An aspartate on a short helix near the C-terminus, with another in the loop just before it, gave this site on UPF0235 protein SAMN05444272_3700 its acidic character. The binder was an antibody Fv, numbered here sequentially along each chain. All structures were computed, and every verdict on binding came from a prediction about the interface rather than a measurement.

Target sequence: MSGAAKPWRLSGDDILIDVRLTPKAAKDGVDGLEILSDGRPVLKARVRAVPEKGAANKALTQLMAKTLGLPKSAVALDSGSTSRLKTLRIANPDADTQAQLDALCAEPSS

Starting Fv: VH: QVQLKESGPGLVAPSQSLSITCTVSGFSLTDYNIHWVRQPPGKGLEWLGIIFKIGVPVYDSALMSRLSISKDNSKSQVFLKMNSLQSTDTAMYYCASYDAESKIGLQYWGQGTLVTVSA VL: DVLMTQTPLSLPVSLGDQASISCRSSQILLFSNSNTRLEWYLQKPGQSPKLLIYKVSNRYSGVPDRFSGSGSGTDFTLKISGVEAEDLGVYYCFQATQIPRTFGGGTQLEIK

Folding the sequences together gives this model.
């Protein structure tokens, strides 16, 4: 049995997480795991912010920080500034960060 | 003036479910993580799980199929549910608070509530 | 899961003695290179546990300076200089560095 697909990984002292962002949504929210058609796992997220001048990127990093109970400065965009597929960097994560990510990224049971 | 207080059923029959309520005061559940810990009579402390301030629960791996932790921030209440009780689930059950930002540890504990699983 | 092993299980002392309690983890208690959340708790008879030490060596507010924690990696120690009657009870180490979080088995500090 293979391990569960997960959209995040350790990178040195940090965590990297792959996110599919939907801007201009009715509500900000983290929607759980999605497996893309090429097999890559991502965390789905929605923000109200428009996808202009970095507004959606900023809203996403703030949403992730709030969701994980972290300071805003702990979450930054690593790549994908003009793409809906983004990688976020989470600085100085701890076991609570990892456990919350595992719960948010868990596939629905059976 | 921080307080946590557990309220549970006392005596429960085997194979039934346990429900315990932890009522908190002196802080907001939106600022603190709440842990559940149990202690069988005459034995050591056993960590059961946590509900993070954002409402996400995480459980001990051996117990996760039987545990459910949830909360109601507006009522200042955290709920522990455990299914399929066995006599080995007899224990004092505690809730305890942990400030996620300060990372100091389990600063405040309830007095505990004894749950006895007996035919 | 991280197994926490405390020794001794029982530690008889005379009042005024120094006591030393060992806690060993089955794996190194680091997450991403810097985060060791190793804590010590005292449970007196009939009471809830009380936090003594957090992050290996920091005394919690109100804890007397006769309590000190030390250690790194897999080996951690709680020392009590000049044991007083109020110090008697069961001591637990607890790791909050990894999930699931785990307690040691406890060390009962008691009078000879």

In the starting model, light-chain Arg101 formed a salt bridge with the target's helical Asp96, heavy-chain Lys103 with its loop Asp94, and light-chain Arg37 with both. Heavy-chain CDR-H2 lay against the target's helices around Thr67 and Gln100, while light-chain CDR-L1 covered the loop at Pro93. Each mutant was made from the incumbent, the best design so far, and compared with it. Below, residues with a chain label are the antibody's, and the partners they contact are the target's.

The first mutant combined heavy-chain Pro57 to Tyr and Val58 to Ile with light-chain Asn33 to Asp and Thr97 to Leu. The proline had no steady contact, and the others only grazed Ala99, Asp13 and Ala95, respectively. Predicted affinity fell sharply. No reliable pose emerged, leaving the cause open, although a new carboxylate near Asp13 or the loss of a loop-stiffening proline could have contributed.

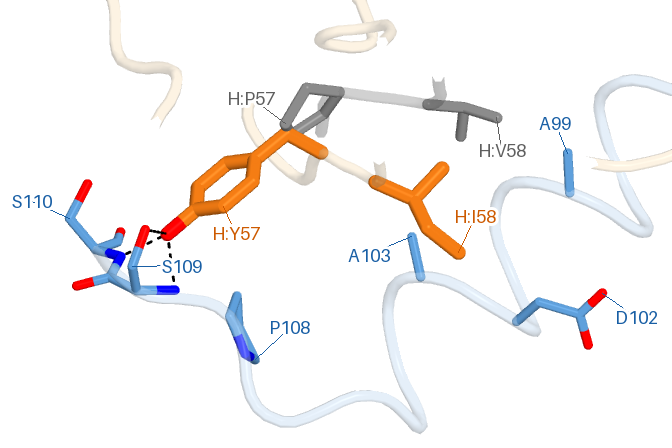
Heavy-chain Pro57 to Tyr and Val58 to Ile near target Ala99, Asp102 and Ala103, with old side chains gray, new ones orange and target residues blue. The close-ups each come from a single predicted structure, whose polar contacts are dashed; only those that persist from model to model count as bonds in the text.

Heavy-chain Asn33 to Trp was paired with light-chain Phe31 to Tyr. The asparagine had just reached Asp96, and the phenylalanine had rested on Pro93, Asp94 and Gln98. This mutant outperformed the start in silico and became the incumbent. The tryptophan packed against Asp96, while the tyrosine stayed on Pro93 and Asp94 and hydrogen-bonded to Gln98. Heavy-chain Lys103 traded Asp94 for the backbone of Gly69. The broader ring and the added hydroxyl were both plausible sources of the gain.

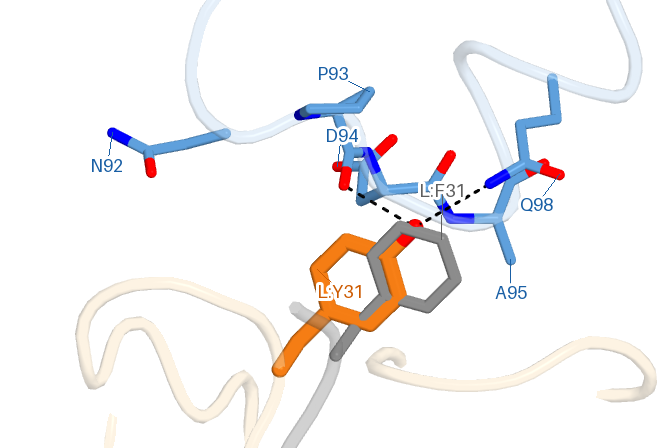
Light-chain Phe31 to Tyr, superimposed beside target Pro93, Asp94 and Gln98.

Light-chain Ile99 to Val and Arg101 to Lys altered the CDR-L3 residues that covered Ala95 and paired with Asp96. The result underperformed the incumbent in silico. Both contacts survived, so the cause was not evident, though the smaller valine may have covered the alanine less fully.

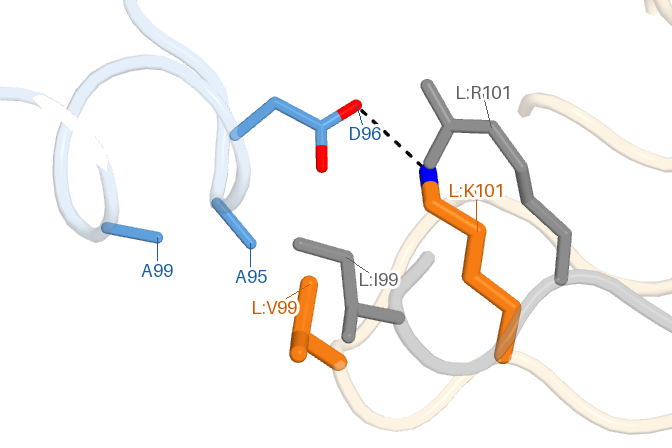
Light-chain Ile99 to Val and Arg101 to Lys beside target Ala95 and Asp96.

Light-chain Tyr31 to Phe removed the hydroxyl from the ring that lay on Pro93 and Asp94 and bonded to Gln98. It came with light-chain Thr97 to Val, at the fringe of Ala95. Predicted affinity fell. The valine remained marginal, the phenylalanine held no steady contact, and light-chain Ile99 slipped off Ala95. The hydroxyl may have helped seat the ring, although phenylalanine had packed there in the starting model.

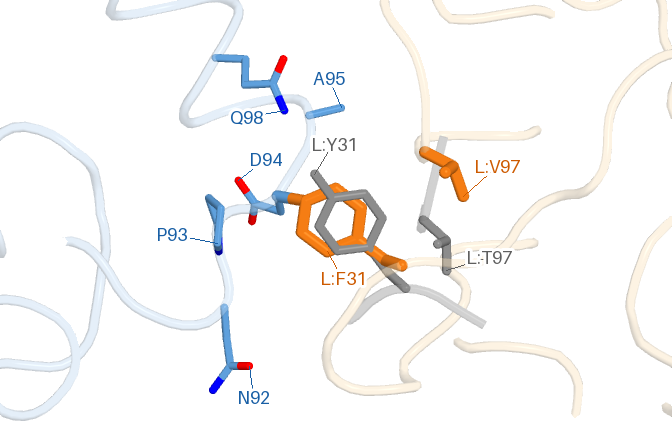
Light-chain Tyr31 to Phe and Thr97 to Val near target Pro93, Ala95 and Gln98.

Another mutant joined heavy-chain Lys103 to Arg with light-chain Tyr31 to Phe, Ser32 to Asn and Arg101 to Ile. The old residues had engaged the Gly69 backbone, the Pro93 to Gln98 patch, Asn92 and Asp96, in that order. It underperformed badly in silico and could not be placed with confidence. Isoleucine cannot form a salt bridge and phenylalanine lacks the hydroxyl, so the loss of polar anchors was a reasonable suspect.

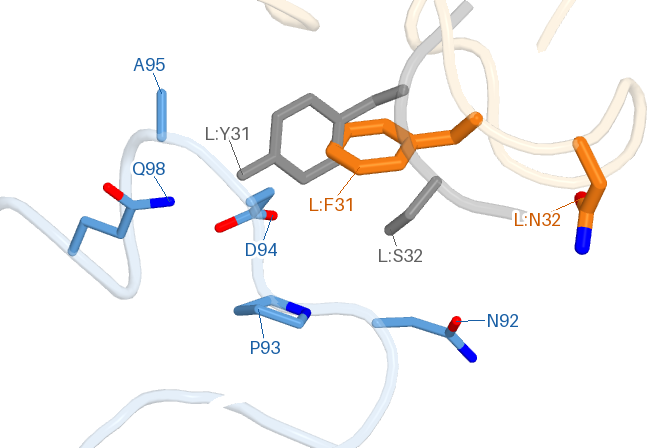
Light-chain Tyr31 to Phe and Ser32 to Asn, superimposed near target Asn92, Pro93 and Gln98.

Heavy-chain Val56 to Gln was tested alone, at a CDR-H2 position that leaned on Ala103. Predicted affinity dropped. Glutamine still reached the alanine, and some contacts shifted elsewhere. An alanine methyl offers an amide no hydrogen-bonding partner, so the compact, nonpolar valine probably suited it better.

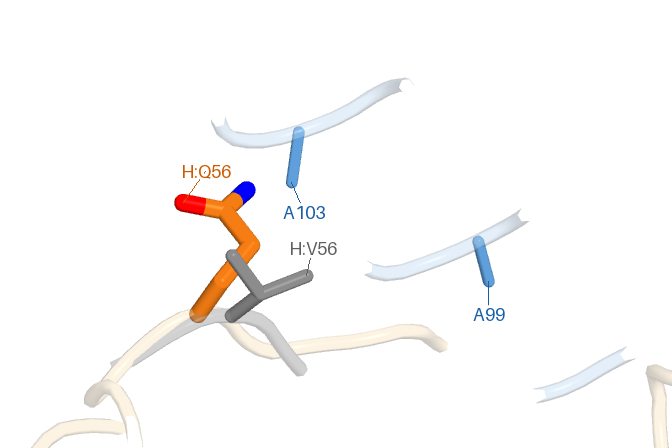
Heavy-chain Val56 to Gln beside target Ala99 and Ala103.

Heavy-chain Phe52 to Tyr came with light-chain Ser32 to Leu. The phenylalanine had lain across Asp96 and Gln100, and the serine against Asn92. Predicted affinity rose, and both edits were carried forward. The tyrosine hydrogen-bonded to Asp96 and packed along Asp96, Ala99 and Gln100, while heavy-chain Lys103 returned to Asp94. The leucine only brushed Leu10, Asp13 and Pro93. A hydroxyl donating to the carboxylate seemed the likelier benefit, but the edits were not separated.

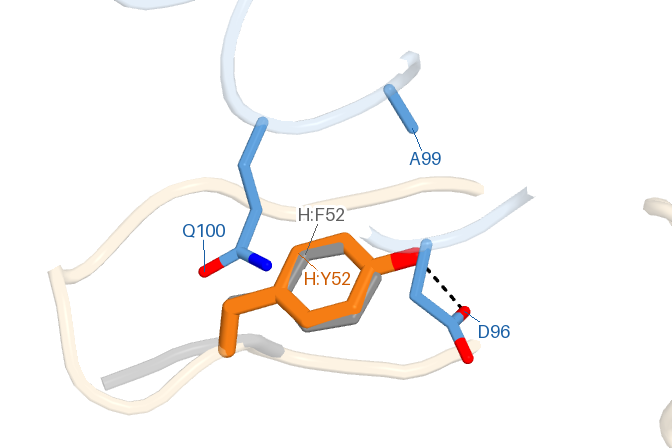
Heavy-chain Phe52 to Tyr against target Asp96, Ala99 and Gln100.

Heavy-chain Tyr52 to Trp enlarged that ring on Asp96, Ala99 and Gln100, and light-chain Thr97 to Ser trimmed a residue at the edge of Ala95. The pair underperformed in silico. Tryptophan kept the hydrogen bond and the packing, and serine stayed peripheral, but light-chain Ile99 moved from Ala95 to Asp96. The bulkier ring may have nudged the fit, though the contacts gave no firm explanation.

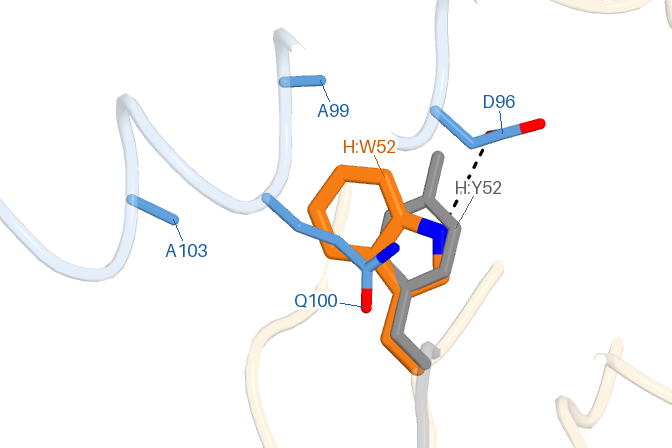
Heavy-chain Tyr52 to Trp against target Asp96, Ala99 and Gln100.

Heavy-chain Tyr52 to Val was then combined with light-chain Tyr31 to Leu, Ser34 to Ala and Arg101 to Gly. The tyrosines had bonded to Asp96 and Gln98, the serine had touched Asp94, and the arginine had paired with Asp96. Predicted affinity fell steeply, and no dependable complex was modelled. None of the new side chains could form a hydrogen bond or salt bridge, which probably left the acidic patch short of partners.

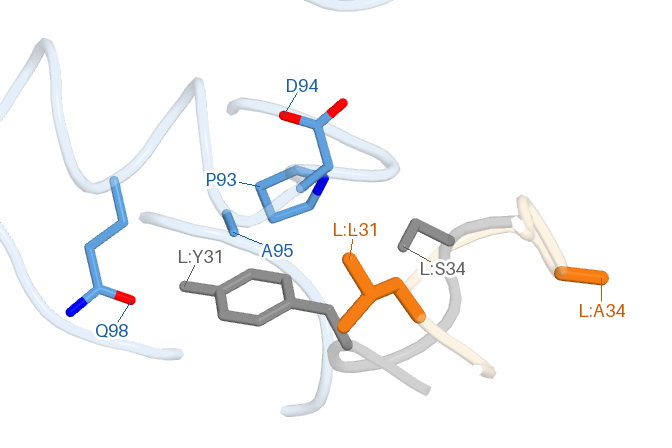
Light-chain Tyr31 to Leu and Ser34 to Ala, superimposed near target Pro93, Asp94 and Gln98.

Within CDR-H2, heavy-chain Tyr52 to Met replaced the ring bonded to Asp96, and Ile54 to Leu reshaped the side chain lying against Thr67, Gln100 and Leu104. This mutant underperformed by a wide margin in silico. Its pose was uncertain. Methionine supplies neither a flat face nor a hydroxyl, and leucine branches at a different carbon, so either could have spoiled the fit against the helices.

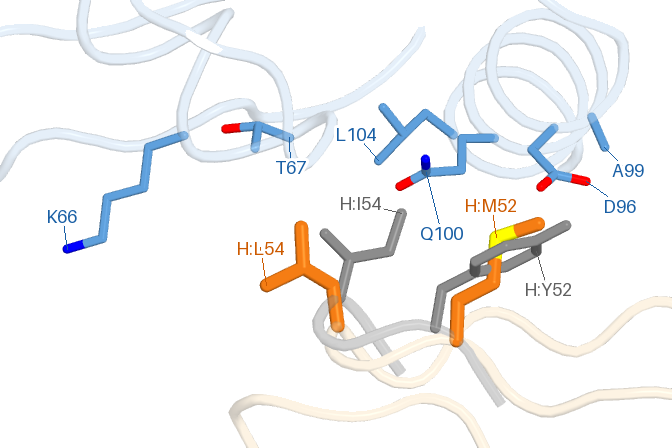
Heavy-chain Tyr52 to Met and Ile54 to Leu near target Thr67, Asp96, Gln100 and Leu104.

Light-chain Ile99 to Leu was a lone edit to the residue covering Ala95. It outperformed the incumbent in silico and took its place. Leucine packed on the same alanine with no other change in contacts. The gain belonged to this edit and presumably reflected shape, since the two side chains are isomers.

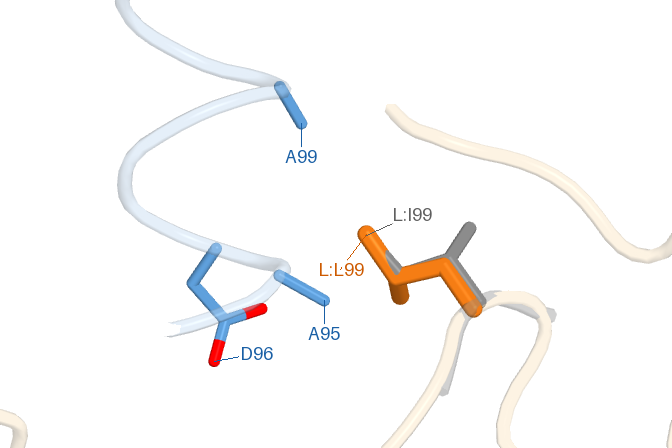
Light-chain Ile99 to Leu beside target Ala95 and Asp96.

The next mutant carried heavy-chain Lys53 to Leu and Asp99 to Arg, plus light-chain Asn33 to Ser and Arg101 to Lys. The lysine had bonded to the Lys66 backbone, and the aspartate had no steady partner. The asparagine had touched Asp13 and bonded to Asn92, and the arginine had paired with Asp96. Predicted affinity rose, making this the incumbent.

The new leucine merely skimmed Lys66, Thr67 and Gly69, and the new arginine made no steady contact, while the serine kept Asp13 and the lysine kept Asp96. Nearby, heavy-chain Asp31 gained a salt bridge to Lys66, the backbone of heavy-chain Thr30 bonded to the same residue, and heavy-chain Ala100 settled on Gly69. Removing a positive charge beside Lys66 may have let CDR-H1 approach, but no edit could be credited alone.

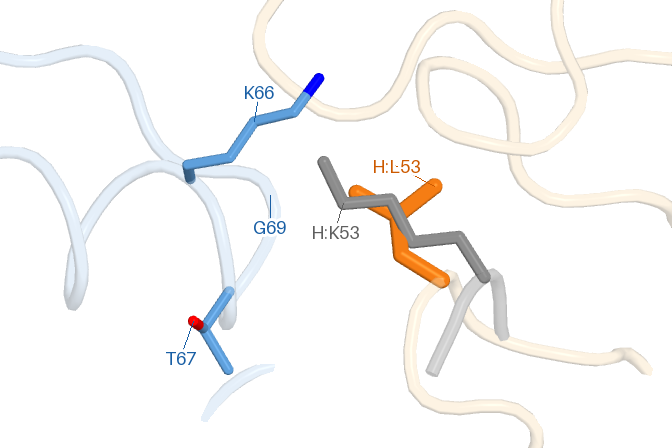
Heavy-chain Lys53 to Leu near target Lys66, Thr67 and Gly69.

Heavy-chain Leu53 to Phe and Ala100 to Leu added bulk where the old residues had skimmed Lys66 and Thr67 and met Gly69. With them came light-chain Tyr31 to Arg, at the ring spanning Pro93 to Gln98, and Arg37 to His, at a salt bridge to Asp94. A large fall in predicted affinity followed. Both heavy-chain replacements packed on the target, but the arginine found no steady partner and the histidine hardly reached Asp94. The damage probably lay in the light chain, where even a new positive charge did not replace the ring's contacts.

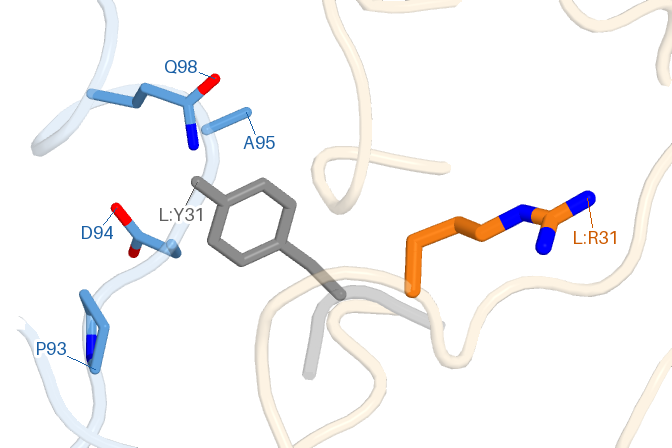
Light-chain Tyr31 to Arg near target Pro93, Asp94 and Gln98.

Heavy-chain Tyr32 to Asn changed a residue with no steady contact, and light-chain Ser34 to Ala one that grazed Asn92, Pro93 and Asp94. Predicted affinity was about the same, and the incumbent stayed. The asparagine remained unengaged and the alanine rested on Asp94, suggesting that neither old hydroxyl mattered much.

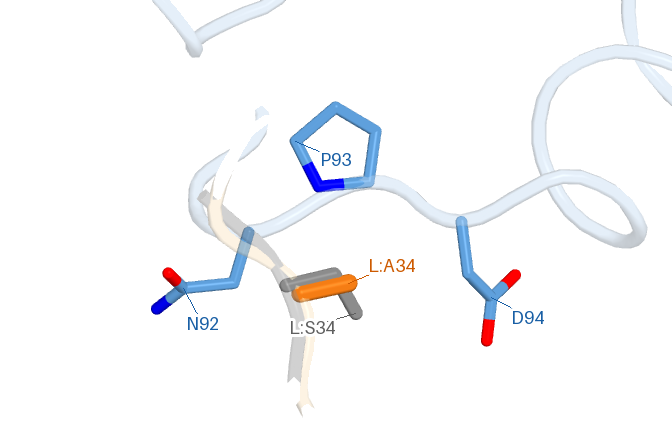
Light-chain Ser34 to Ala beside target Asn92, Pro93 and Asp94.

Heavy-chain Tyr52 to Trp, Val58 to Pro and Ala100 to Leu were combined with light-chain Arg37 to Lys. The old residues had bonded to Asp96, brushed Ala99, touched Gly69 and paired with Asp94, respectively. In silico, the mutant underperformed heavily. The tryptophan, leucine and lysine preserved those contacts, but the proline lost Ala99 and heavy-chain Val56 left Ala103. Proline or the larger ring may have distorted CDR-H2, although these small contact changes did not fully explain the drop.

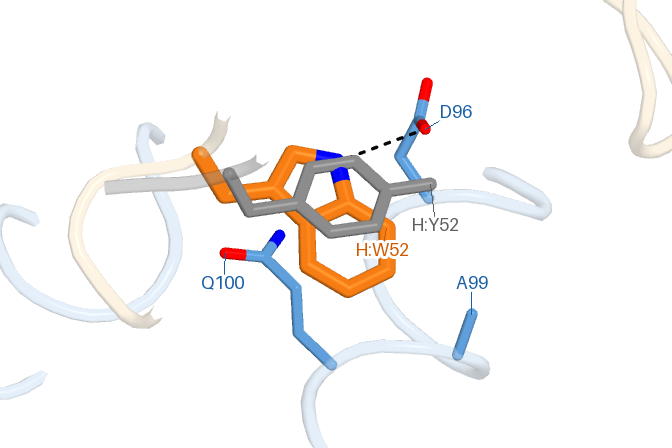
Heavy-chain Tyr52 to Trp beside target Asp96, Ala99 and Gln100.

Heavy-chain Tyr32 to Asn appeared again, now with light-chain Asn35 to Pro, and neither old residue had a steady hold on the target. The mutant roughly matched the incumbent in silico and was not kept. Both replacements stayed out of contact, while light-chain Ser34 settled against Asp94. These positions seemed to have little bearing on the interface.

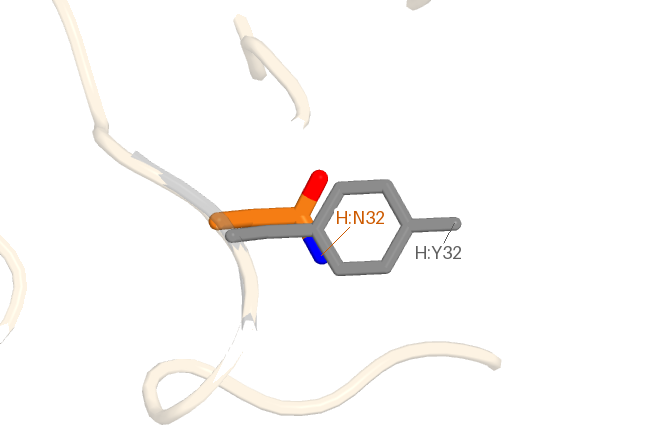
Heavy-chain Tyr32 to Asn, with no target residue close enough to draw.

Heavy-chain Tyr52 to Gly and Ile54 to Thr accompanied light-chain Ser34 to Gly and Lys101 to Arg. The tyrosine had covered Asp96, Ala99 and Gln100, and the isoleucine Thr67, Gln100 and Leu104. The serine had grazed the Asp94 loop, and the lysine had paired with Asp96. Predicted affinity fell a long way. Neither glycine held a contact, and light-chain Leu99 lost Ala95. The threonine bonded to Gln100 and kept Leu104 but left Thr67, while the arginine retained the salt bridge. Removing the ring was the likeliest cause, and the new hydrogen bond did not compensate.

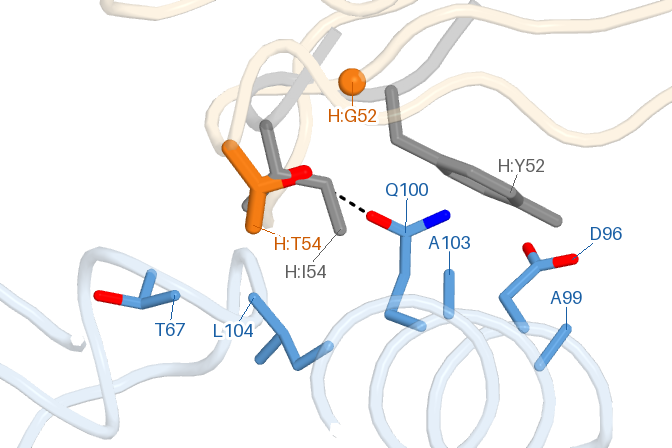
Heavy-chain Tyr52 to Gly and Ile54 to Thr near target Thr67, Asp96, Gln100 and Leu104.

The best design overall was the incumbent that introduced heavy-chain Leu53. It far outperformed the start in silico, with a confidently modelled interface. It carried heavy-chain Asn33 to Trp, Phe52 to Tyr, Lys53 to Leu and Asp99 to Arg, and light-chain Phe31 to Tyr, Ser32 to Leu, Asn33 to Ser, Ile99 to Leu and Arg101 to Lys.

Best design: VH: QVQLKESGPGLVAPSQSLSITCTVSGFSLTDYWIHWVRQPPGKGLEWLGIIYLIGVPVYDSALMSRLSISKDNSKSQVFLKMNSLQSTDTAMYYCASYRAESKIGLQYWGQGTLVTVSA VL: DVLMTQTPLSLPVSLGDQASISCRSSQILLYLSSNTRLEWYLQKPGQSPKLLIYKVSNRYSGVPDRFSGSGSGTDFTLKISGVEAEDLGVYYCFQATQLPKTFGGGTQLEIK

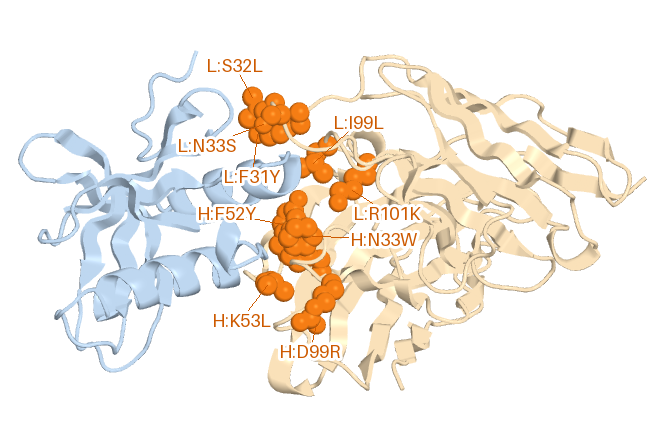
The whole final complex, with the target pale blue, the binder pale orange and side chains that differ from the start as orange spheres.

The predictions favored surrounding the target's aspartates with positive charges and aromatic rings. Asp96 was met by light-chain Lys101 (arginine also formed the bridge), the hydroxyl of heavy-chain Tyr52 and the ring of heavy-chain Trp33. Asp94 paired with light-chain Arg37 and heavy-chain Lys103, while light-chain Tyr31 covered the loop and bonded to Gln98.

Around this core, the models favored aliphatic side chains of the right shape: light-chain Leu99 on Ala95, heavy-chain Val56 on Ala103, and heavy-chain Ile54 against Thr67, Gln100 and Leu104. At the rim, Lys66 took an acidic partner in heavy-chain Asp31, and Gly69 met heavy-chain Ala100 and the backbone of heavy-chain Glu101.

The predictions argued against replacing either interface tyrosine, removing the positive charge at light-chain position 101, or putting a polar side chain such as glutamine against Ala103, though only the last was tested alone. Heavy-chain position 32 and light-chain positions 34 and 35 appeared to leave room for change.